The target is a bacterial metallo-beta-lactamase domain-containing protein.

Target sequence: MEVFFPGSSKVDRRFAVEFVELREREPTLVGPASVTPFVVKHASGAPAYALRVEYGERVISYSGDTEWTESLVDAARGADLFVCEAYFFEKKIKYHLDYQTLRENRHRLDCRRVVLTHMKADMLHRHDEADMECAHDGLVITL

Starting minibinder sequence: QSDVEVVILNLNSGLSLRRPKSERAVIIVQSEDADEVLEEYLEEDAEVSILEDDDVTIIIISAAN

Predicted complex (target, then binder):
């Protein structure tokens, strides 16, 4: 009886595994997209990144987990969509961005649309009070 | 003419995901759910690129050529 090794499973066969090292503010091809990382404020250790993803003529940016930092202005510049953390409504904790701080800085984000994500119960329960768009599970945006 | 669909999965209530209608998609998902999303979204010829950290995984999908 022959035994199949699941190590190169159907999942592995459908995409080639390629490890790509990202360098701050340097565009790098990741499959069909060009990805540019921006260092943000996170826990000590390895750098955390906001990401700018250029896919065809569309630009999608993602904040990552971060306090407010000027890198977010750069990451969002020219984006069709900026998906941004709003962890709490107004409570400030280290390494996380609250809705209030983000709202106060929204005018500095030169992007077409901001959608809030990574919301904990406090923010989720108060999302109707926010005057910014909040994601829900399975939200689909077509750009 | 090809759109890019962005799917945001900020899940506390379980995975509810529909396959994107567009040939180009970017999926932002909690890393604990990424394997299930990959299994549901793996078409035979689709190309998938993955950016991951501890909490969030970004999956970039293109149609096969």
């Amino acid at each position: 009886m022959e035994v199949f090794f699941p190590g190169s499973s159907k999942v592995d066969r459908r995409f080639a595994v390629e490890f790509v090292e990202l360098r701050e503010r340097e565009p790098t091809l990741v499959g069909p997209a060009s990805v540019t990382p921006f260092v943000v404020k996170h826990a000590s250790g390895a750098p955390a990144y906001a990401l700018r993803v250029e896919y065809g003529e569309r630009v999608i940016s993602y904040s990552g987990d971060t306090e407010w930092t000027e890198s977010l202005v750069d990451a969002a510049r020219g984006a069709d969509l900026f998906v941004c953390e709003a962890y709490f409504f107004e409570k400030k904790i280290k390494y996380h961005l609250d809705y209030q701080t983000l709202r106060e800085n929204r005018h500095r984000l030169d992007c077409r649309r901001v959608v809030l994500t990574h919301m904990k119960a406090d923010m989720l329960h108060r999302h109707d009070e926010a005057d910014m768009e909040c994601a829900h599970d399975g939200l689909v945006i077509t750009l | 003419q090809s759109d890019v669909e962005v799917v945001i999965l900020n899940l506390n209530s379980g995975l509810s995901l529909r396959r994107p209608k567009s040939e180009r998609a970017v999926i932002i998902v909690q890393s604990e759910d990424a394997d299930e999303v990959l299994e549901e979204y793996l078409e035979e010829d689709a190309e998938v690129s993955i950016l991951e950290d501890d909490d969030v995984t970004i999956i970039i999908i293109s149609a096969a050529n």

All structures and outcomes here are computed predictions, and none has been checked by experiment.

Problem. In which direction does the binder variant Val6→Glu + Leu42→Asp + Ile58→Thr push predicted binding?

Solution. Steeply downward, so the starting design remains the baseline. There, binder Val6 nestles among target Ile60, Leu81 and Leu143, Leu42 meets target Phe15, and Ile58 meets target Tyr62. The variant cannot be placed reliably on the target. Polar groups probably pay too much to shed water against these hydrophobic surfaces, though no single edit can be blamed.

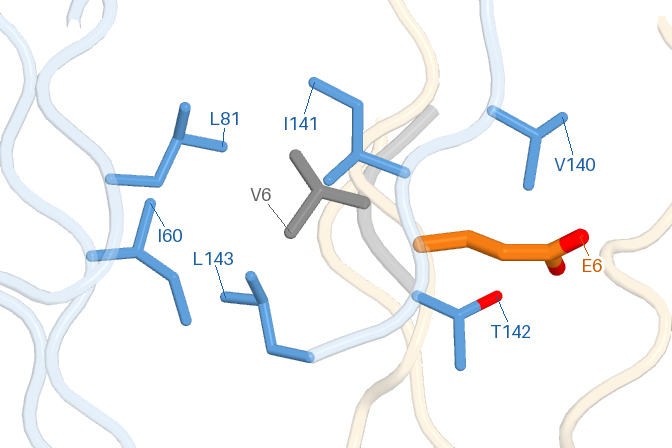
Val6→Glu overlaid on the baseline pose near target Ile60, Leu81 and Leu143, with the old side chain gray, the new orange and target residues blue. Only one of the repeated predictions is pictured each time, with dashes for its possible hydrogen bonds; the description keeps to bonds found in a majority of the models.

Problem. Would Asn10→Glu + Leu11→Gly make a stronger or a weaker candidate?

Solution. Stronger, by prediction, and both edits enter the baseline. In this binder loop, Asn10 only grazes the target, whereas Glu10 hydrogen-bonds to target Thr117 and the His118 backbone, and through its own backbone to target Asp137. Gly11 largely gives up leucine's contact with that aspartate. Glutamate's longer reach, perhaps helped by glycine's flexibility, may suit this polar patch.

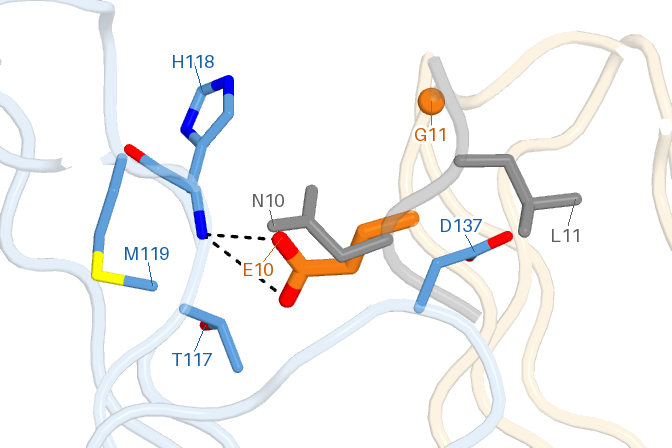
Asn10→Glu + Leu11→Gly beside target Thr117, His118, Met119 and Asp137.

Problem. If you tried Ala46→Trp + Leu51→Ser + Ile60→Ala, what would you anticipate?

Solution. A large predicted decline. On the binder's third and fourth strands, Ser51 keeps target Val30 but loses Val35, while Ala60 keeps target Pro32 but loses Ala33 and Tyr55. Trp46 merely brushes target Phe15, and the pose shifts. Shrinking two hydrophobic side chains likely leaves gaps, and the baseline stands.

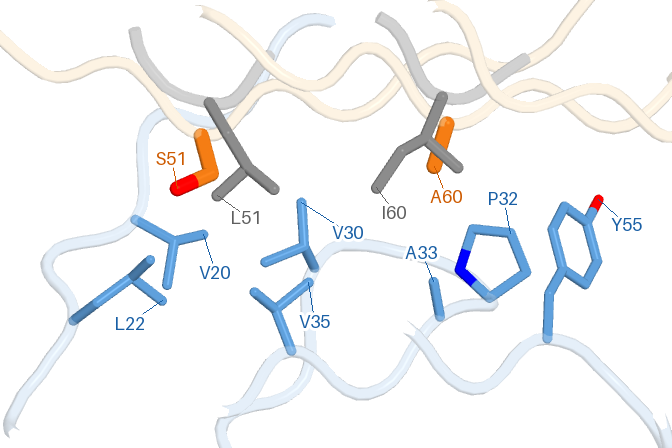
Ile60→Ala + Leu51→Ser near target Val30, Pro32, Ala33, Val35 and Tyr55.

Problem. Does Ser2→Gly + Glu52→Gln leave predicted affinity intact?

Solution. Yes, it is about the same, and the baseline stays. Gly2 loses serine's backbone hydrogen bond to target Arg58, while binder position 52 only skims target Phe5 either way. Both contacts appear peripheral.

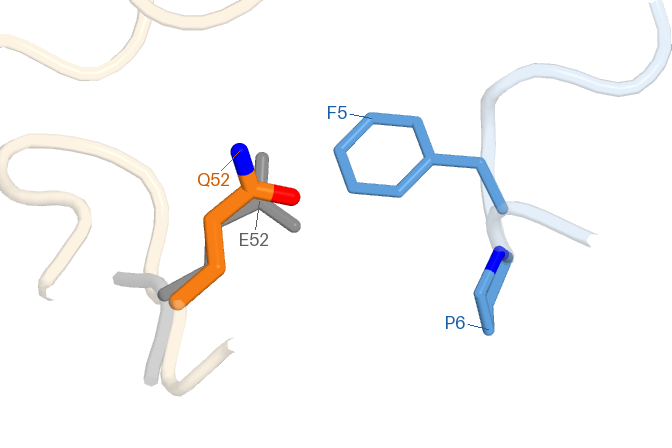
Glu52→Gln beside target Phe5 and Pro6.

Problem. Which way does Val6→Tyr + Glu10→Phe + Glu52→Gln move modelled binding?

Solution. Far downward, and the edits are dropped. Tyr6 keeps the first strand's backbone pairing with target Ile141 but loses target Leu81, suggesting a ring fits poorly there. Phe10 rests against target Thr117 and His118 without glutamate's side-chain hydrogen bonds. Gln52 is tolerated in the previous variant, so the other two edits are likelier causes.

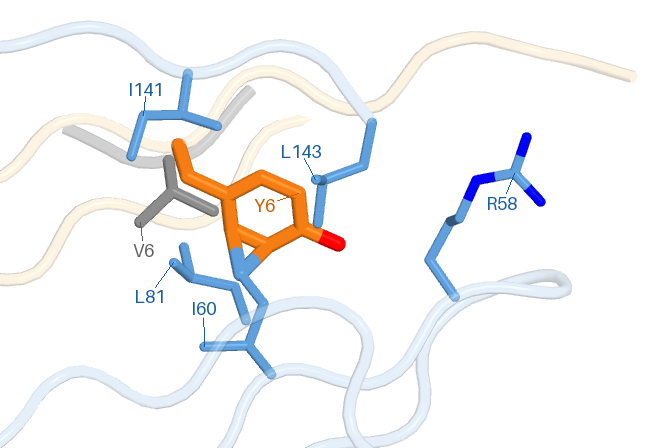
Val6→Tyr among target Ile60, Leu81, Ile141 and Leu143.

Problem. Is Ser2→Asn + Val7→His + Leu42→Arg a stronger or a weaker candidate?

Solution. Stronger, the prediction suggests, and it becomes the baseline. Near the binder's N-terminus, Asn2 hydrogen-bonds to target Glu57, replacing serine's backbone bond to target Arg58. His7 lies against target Val140 as valine does, and Arg42, on the helix, only grazes target Arg14. Binder Val4 and Ile8 also gain packing against target Tyr55 and Leu139, respectively. The credit cannot be divided among the edits.

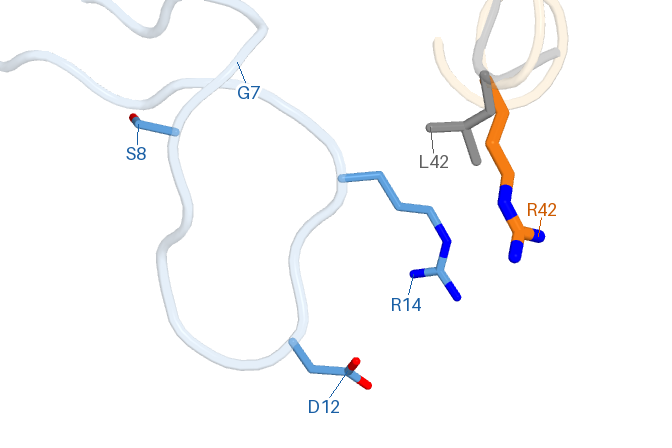
Leu42→Arg near target Asp12 and Arg14.

Problem. What outcome would you anticipate from Asp3→Trp + Leu9→Phe + Ile50→Gln?

Solution. A decline in computed binding, so the baseline holds. Trp3 adds contact with target Leu143 and Phe9 settles against target Gly138, but Gln50 loses the third strand's backbone pairing with target Phe4. Isoleucine favors strand geometry, and losing that pairing may outweigh the added aromatic contacts.

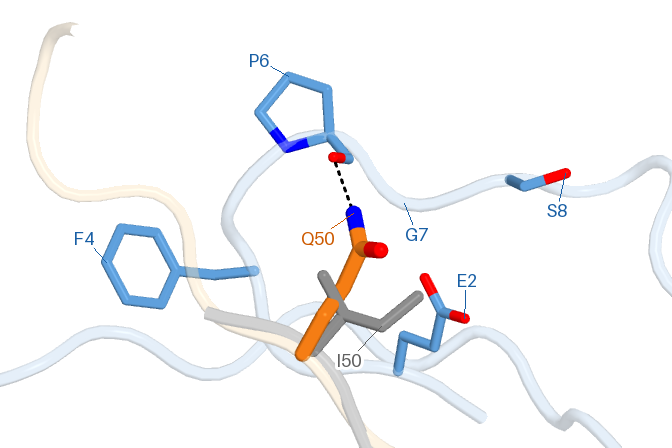
Ile50→Gln near target Glu2, Phe4 and Pro6.

Problem. Does modelled affinity stay intact with Ile50→Met + Leu51→Arg + Glu52→Ile?

Solution. No, it drops, and the variant is set aside. Binder Arg51 leaves target Val30 and Val35, and Met50 takes its place, giving up the backbone bond to target Phe4. Ile52 newly reaches target Leu51 and Tyr62. The strand may be rearranging to keep a charge off a hydrophobic patch.

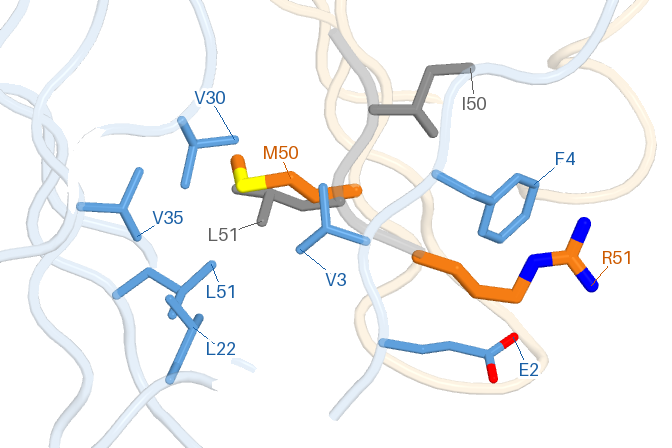
Leu51→Arg + Ile50→Met near target Phe4, Val30 and Val35.

Problem. In which direction does Leu51→Ile + Glu52→Tyr push predicted binding?

Solution. Nowhere; it stays put, as does the baseline. Ile51 covers target Val30 and Val35 just as leucine does, and Tyr52, like glutamate, finds no lasting partner. A similarly sized aliphatic side chain seems sufficient at binder position 51.

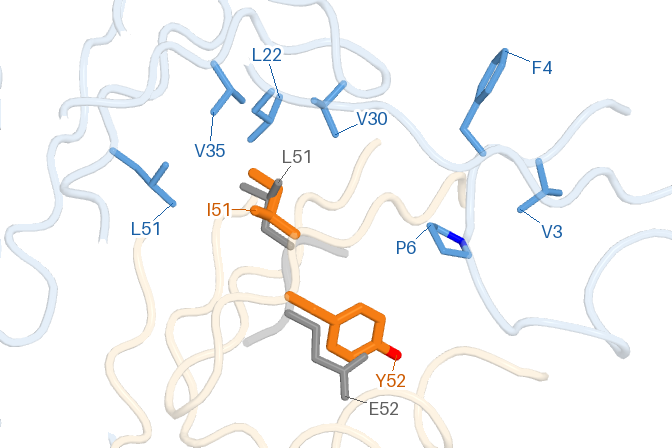
Leu51→Ile + Glu52→Tyr with target Phe4, Val30 and Val35.

Problem. Would His7→Trp + Leu38→Trp + Ser49→Arg be a stronger or a weaker candidate?

Solution. Weaker, as modelled, so nothing carries forward. Trp7 still meets target Val140, Trp38 on the helix presses more fully against target Phe15, and Arg49 touches target Gly31 as well as Val30. These contacts do not explain the decline.

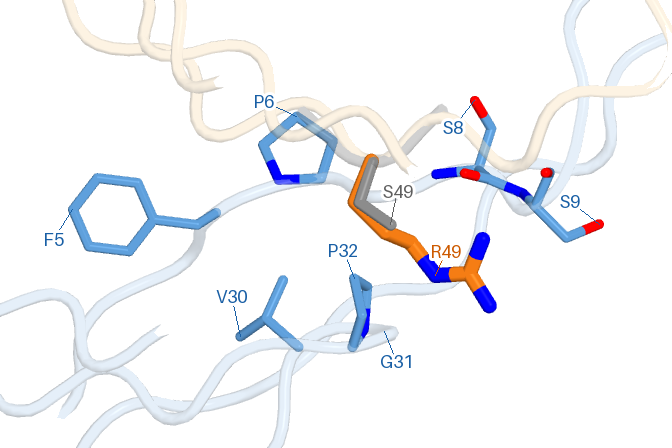
Ser49→Arg beside target Val30, Gly31 and Pro32.

Problem. If you tried Ala25→Ser + Glu44→Leu + Val56→Phe, what would you expect?

Solution. Essentially no predicted change, and the baseline remains. On the fourth strand, Phe56 keeps target Tyr62 and adds target Met1, Leu51 and Gly64. Binder positions 25 and 44 remain marginal or out of contact. The ring apparently fits, without net benefit in this combination.

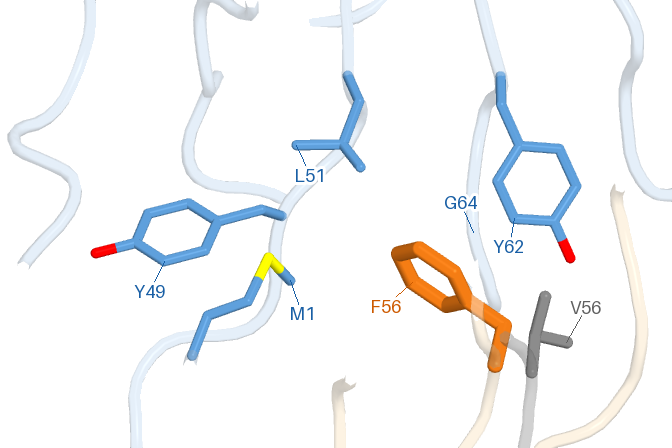
Val56→Phe among target Met1, Leu51, Tyr62 and Gly64.

Problem. Does Asp3→Gly + Ile58→Asp leave computed affinity intact?

Solution. No, it falls, and neither edit is kept. Gly3 loses target Thr142, Asp58 loses target Tyr62, and the pose shifts. A carboxylate is a poor partner for an aromatic face, which fits the earlier decline involving polar Thr58, though both come with other edits.

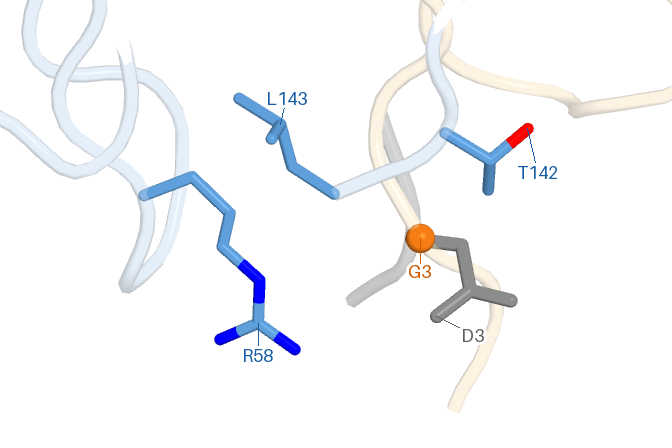
Asp3→Gly near target Arg58, Thr142 and Leu143.

Problem. Which way does His7→Met + Glu47→Val push predicted binding?

Solution. Downward, leaving the baseline in place. Met7 retains target Val140, and binder position 47 has no stable contact before or after, so the local contacts offer no explanation. The cost may be indirect, since binder Asn2, Ile8 and Ile58 lose interactions with target Glu57, Leu139 and Tyr62, respectively.

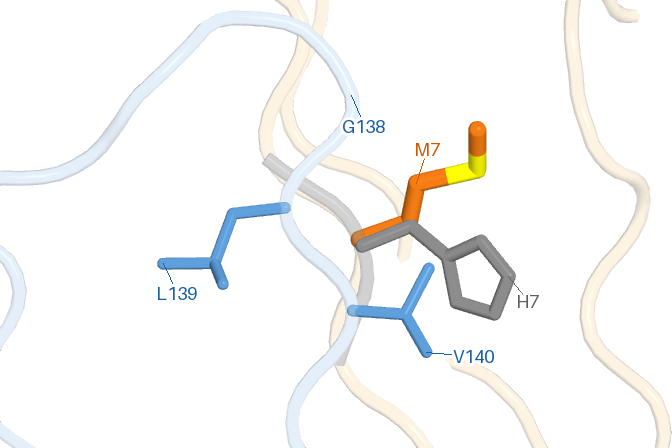
His7→Met beside target Gly138, Leu139 and Val140.

Problem. Does Arg24→Val + Asp53→Leu make a stronger or a weaker candidate?

Solution. Neither; it is predicted to be equivalent and is not adopted. On the second strand, Val24 keeps target Tyr55 and adds Pro32, while Leu53 reaches from a loop to target Leu51 and Tyr62. Packing lost elsewhere, against target Thr142 and Leu143, may offset these gains.

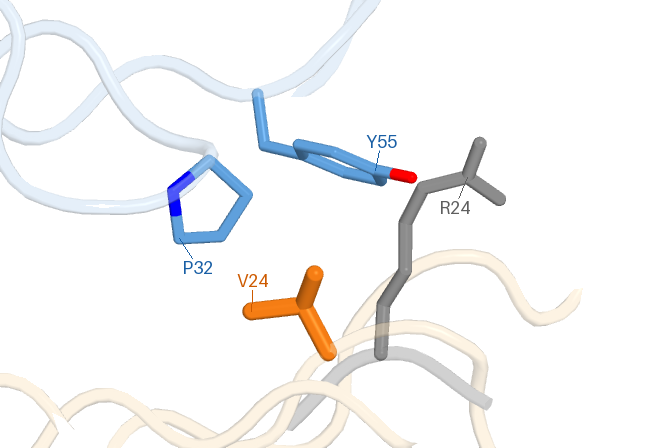
Arg24→Val beside target Pro32 and Tyr55.

Problem. What would you anticipate from Leu15→His + Ile28→Arg?

Solution. A large decline in predicted binding, so the baseline stands. From the second strand, Ile28 sits against target Tyr62 and Val83. Arg28 abandons both, the pose moves, and binder Leu51 loses target Val30 and Val35. His15 forfeits only a faint contact with target Asp137, making charge at a hydrophobic site the likelier cause.

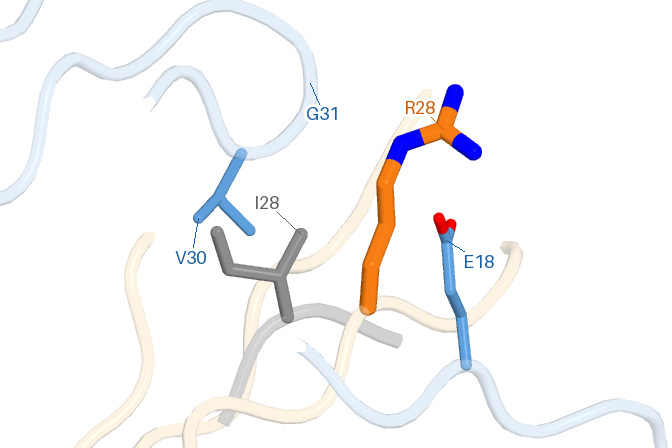
Ile28→Arg near target Glu18, Val30 and Gly31, with the old binder overlaid on the new pose.

Problem. Does Glu5→Met + Ile61→Arg leave modelled affinity intact?

Solution. Yes, and the baseline is unchanged. Met5 keeps target Val140 and adds Thr142. Arg61 preserves the hydrogen bond to target Tyr55, presumably because that bond uses the binder's backbone.

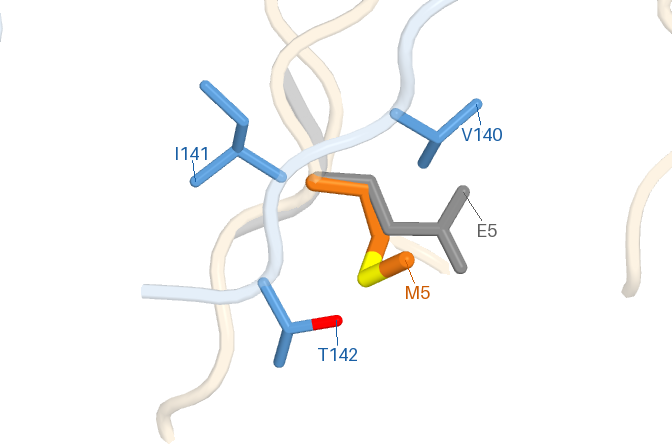
Glu5→Met beside target Val140, Ile141 and Thr142.

The best design carries Ser2→Asn + Val7→His + Asn10→Glu + Leu11→Gly + Leu42→Arg. It is predicted to bind far better than the start, with a confidently modelled interface.

Final sequence: QNDVEVHILEGNSGLSLRRPKSERAVIIVQSEDADEVLEEYREEDAEVSILEDDDVTIIIISAAN

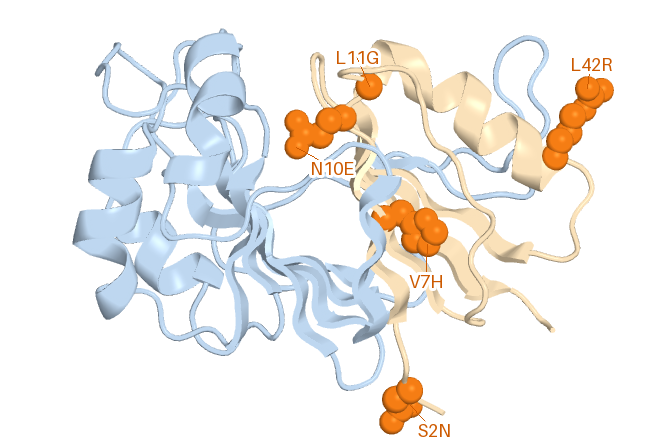
The final complex, with the target pale blue, the binder pale orange and side chains that differ from the start as orange spheres.

The predictions favor a binder whose first strand pairs backbone to backbone with the target's Gly138 to Leu143 stretch, presenting compact hydrophobic side chains at binder Val4, Val6 and Ile8. They also favor aliphatic residues at binder position 28 against target Tyr62 and Val83, at 51 against target Val30 and Val35, at 58 against target Tyr62, and at 60 against target Pro32, Ala33 and Tyr55, with binder Ile50 paired to the target's Phe4 backbone.

Around this core, they favor binder Glu10, followed by glycine, as a hydrogen-bond partner for target Thr117 and His118. Binder Asn2, His7 and Arg42 are favored as a set, although variants can lose the bond from Asn2 to target Glu57 without a net cost. With the caveat that every variant combines edits, the predictions disfavor charging or shrinking the hydrophobic core and placing aromatic rings at binder positions 6 and 10. Extra hydrophobic contact elsewhere does not ensure a predicted gain.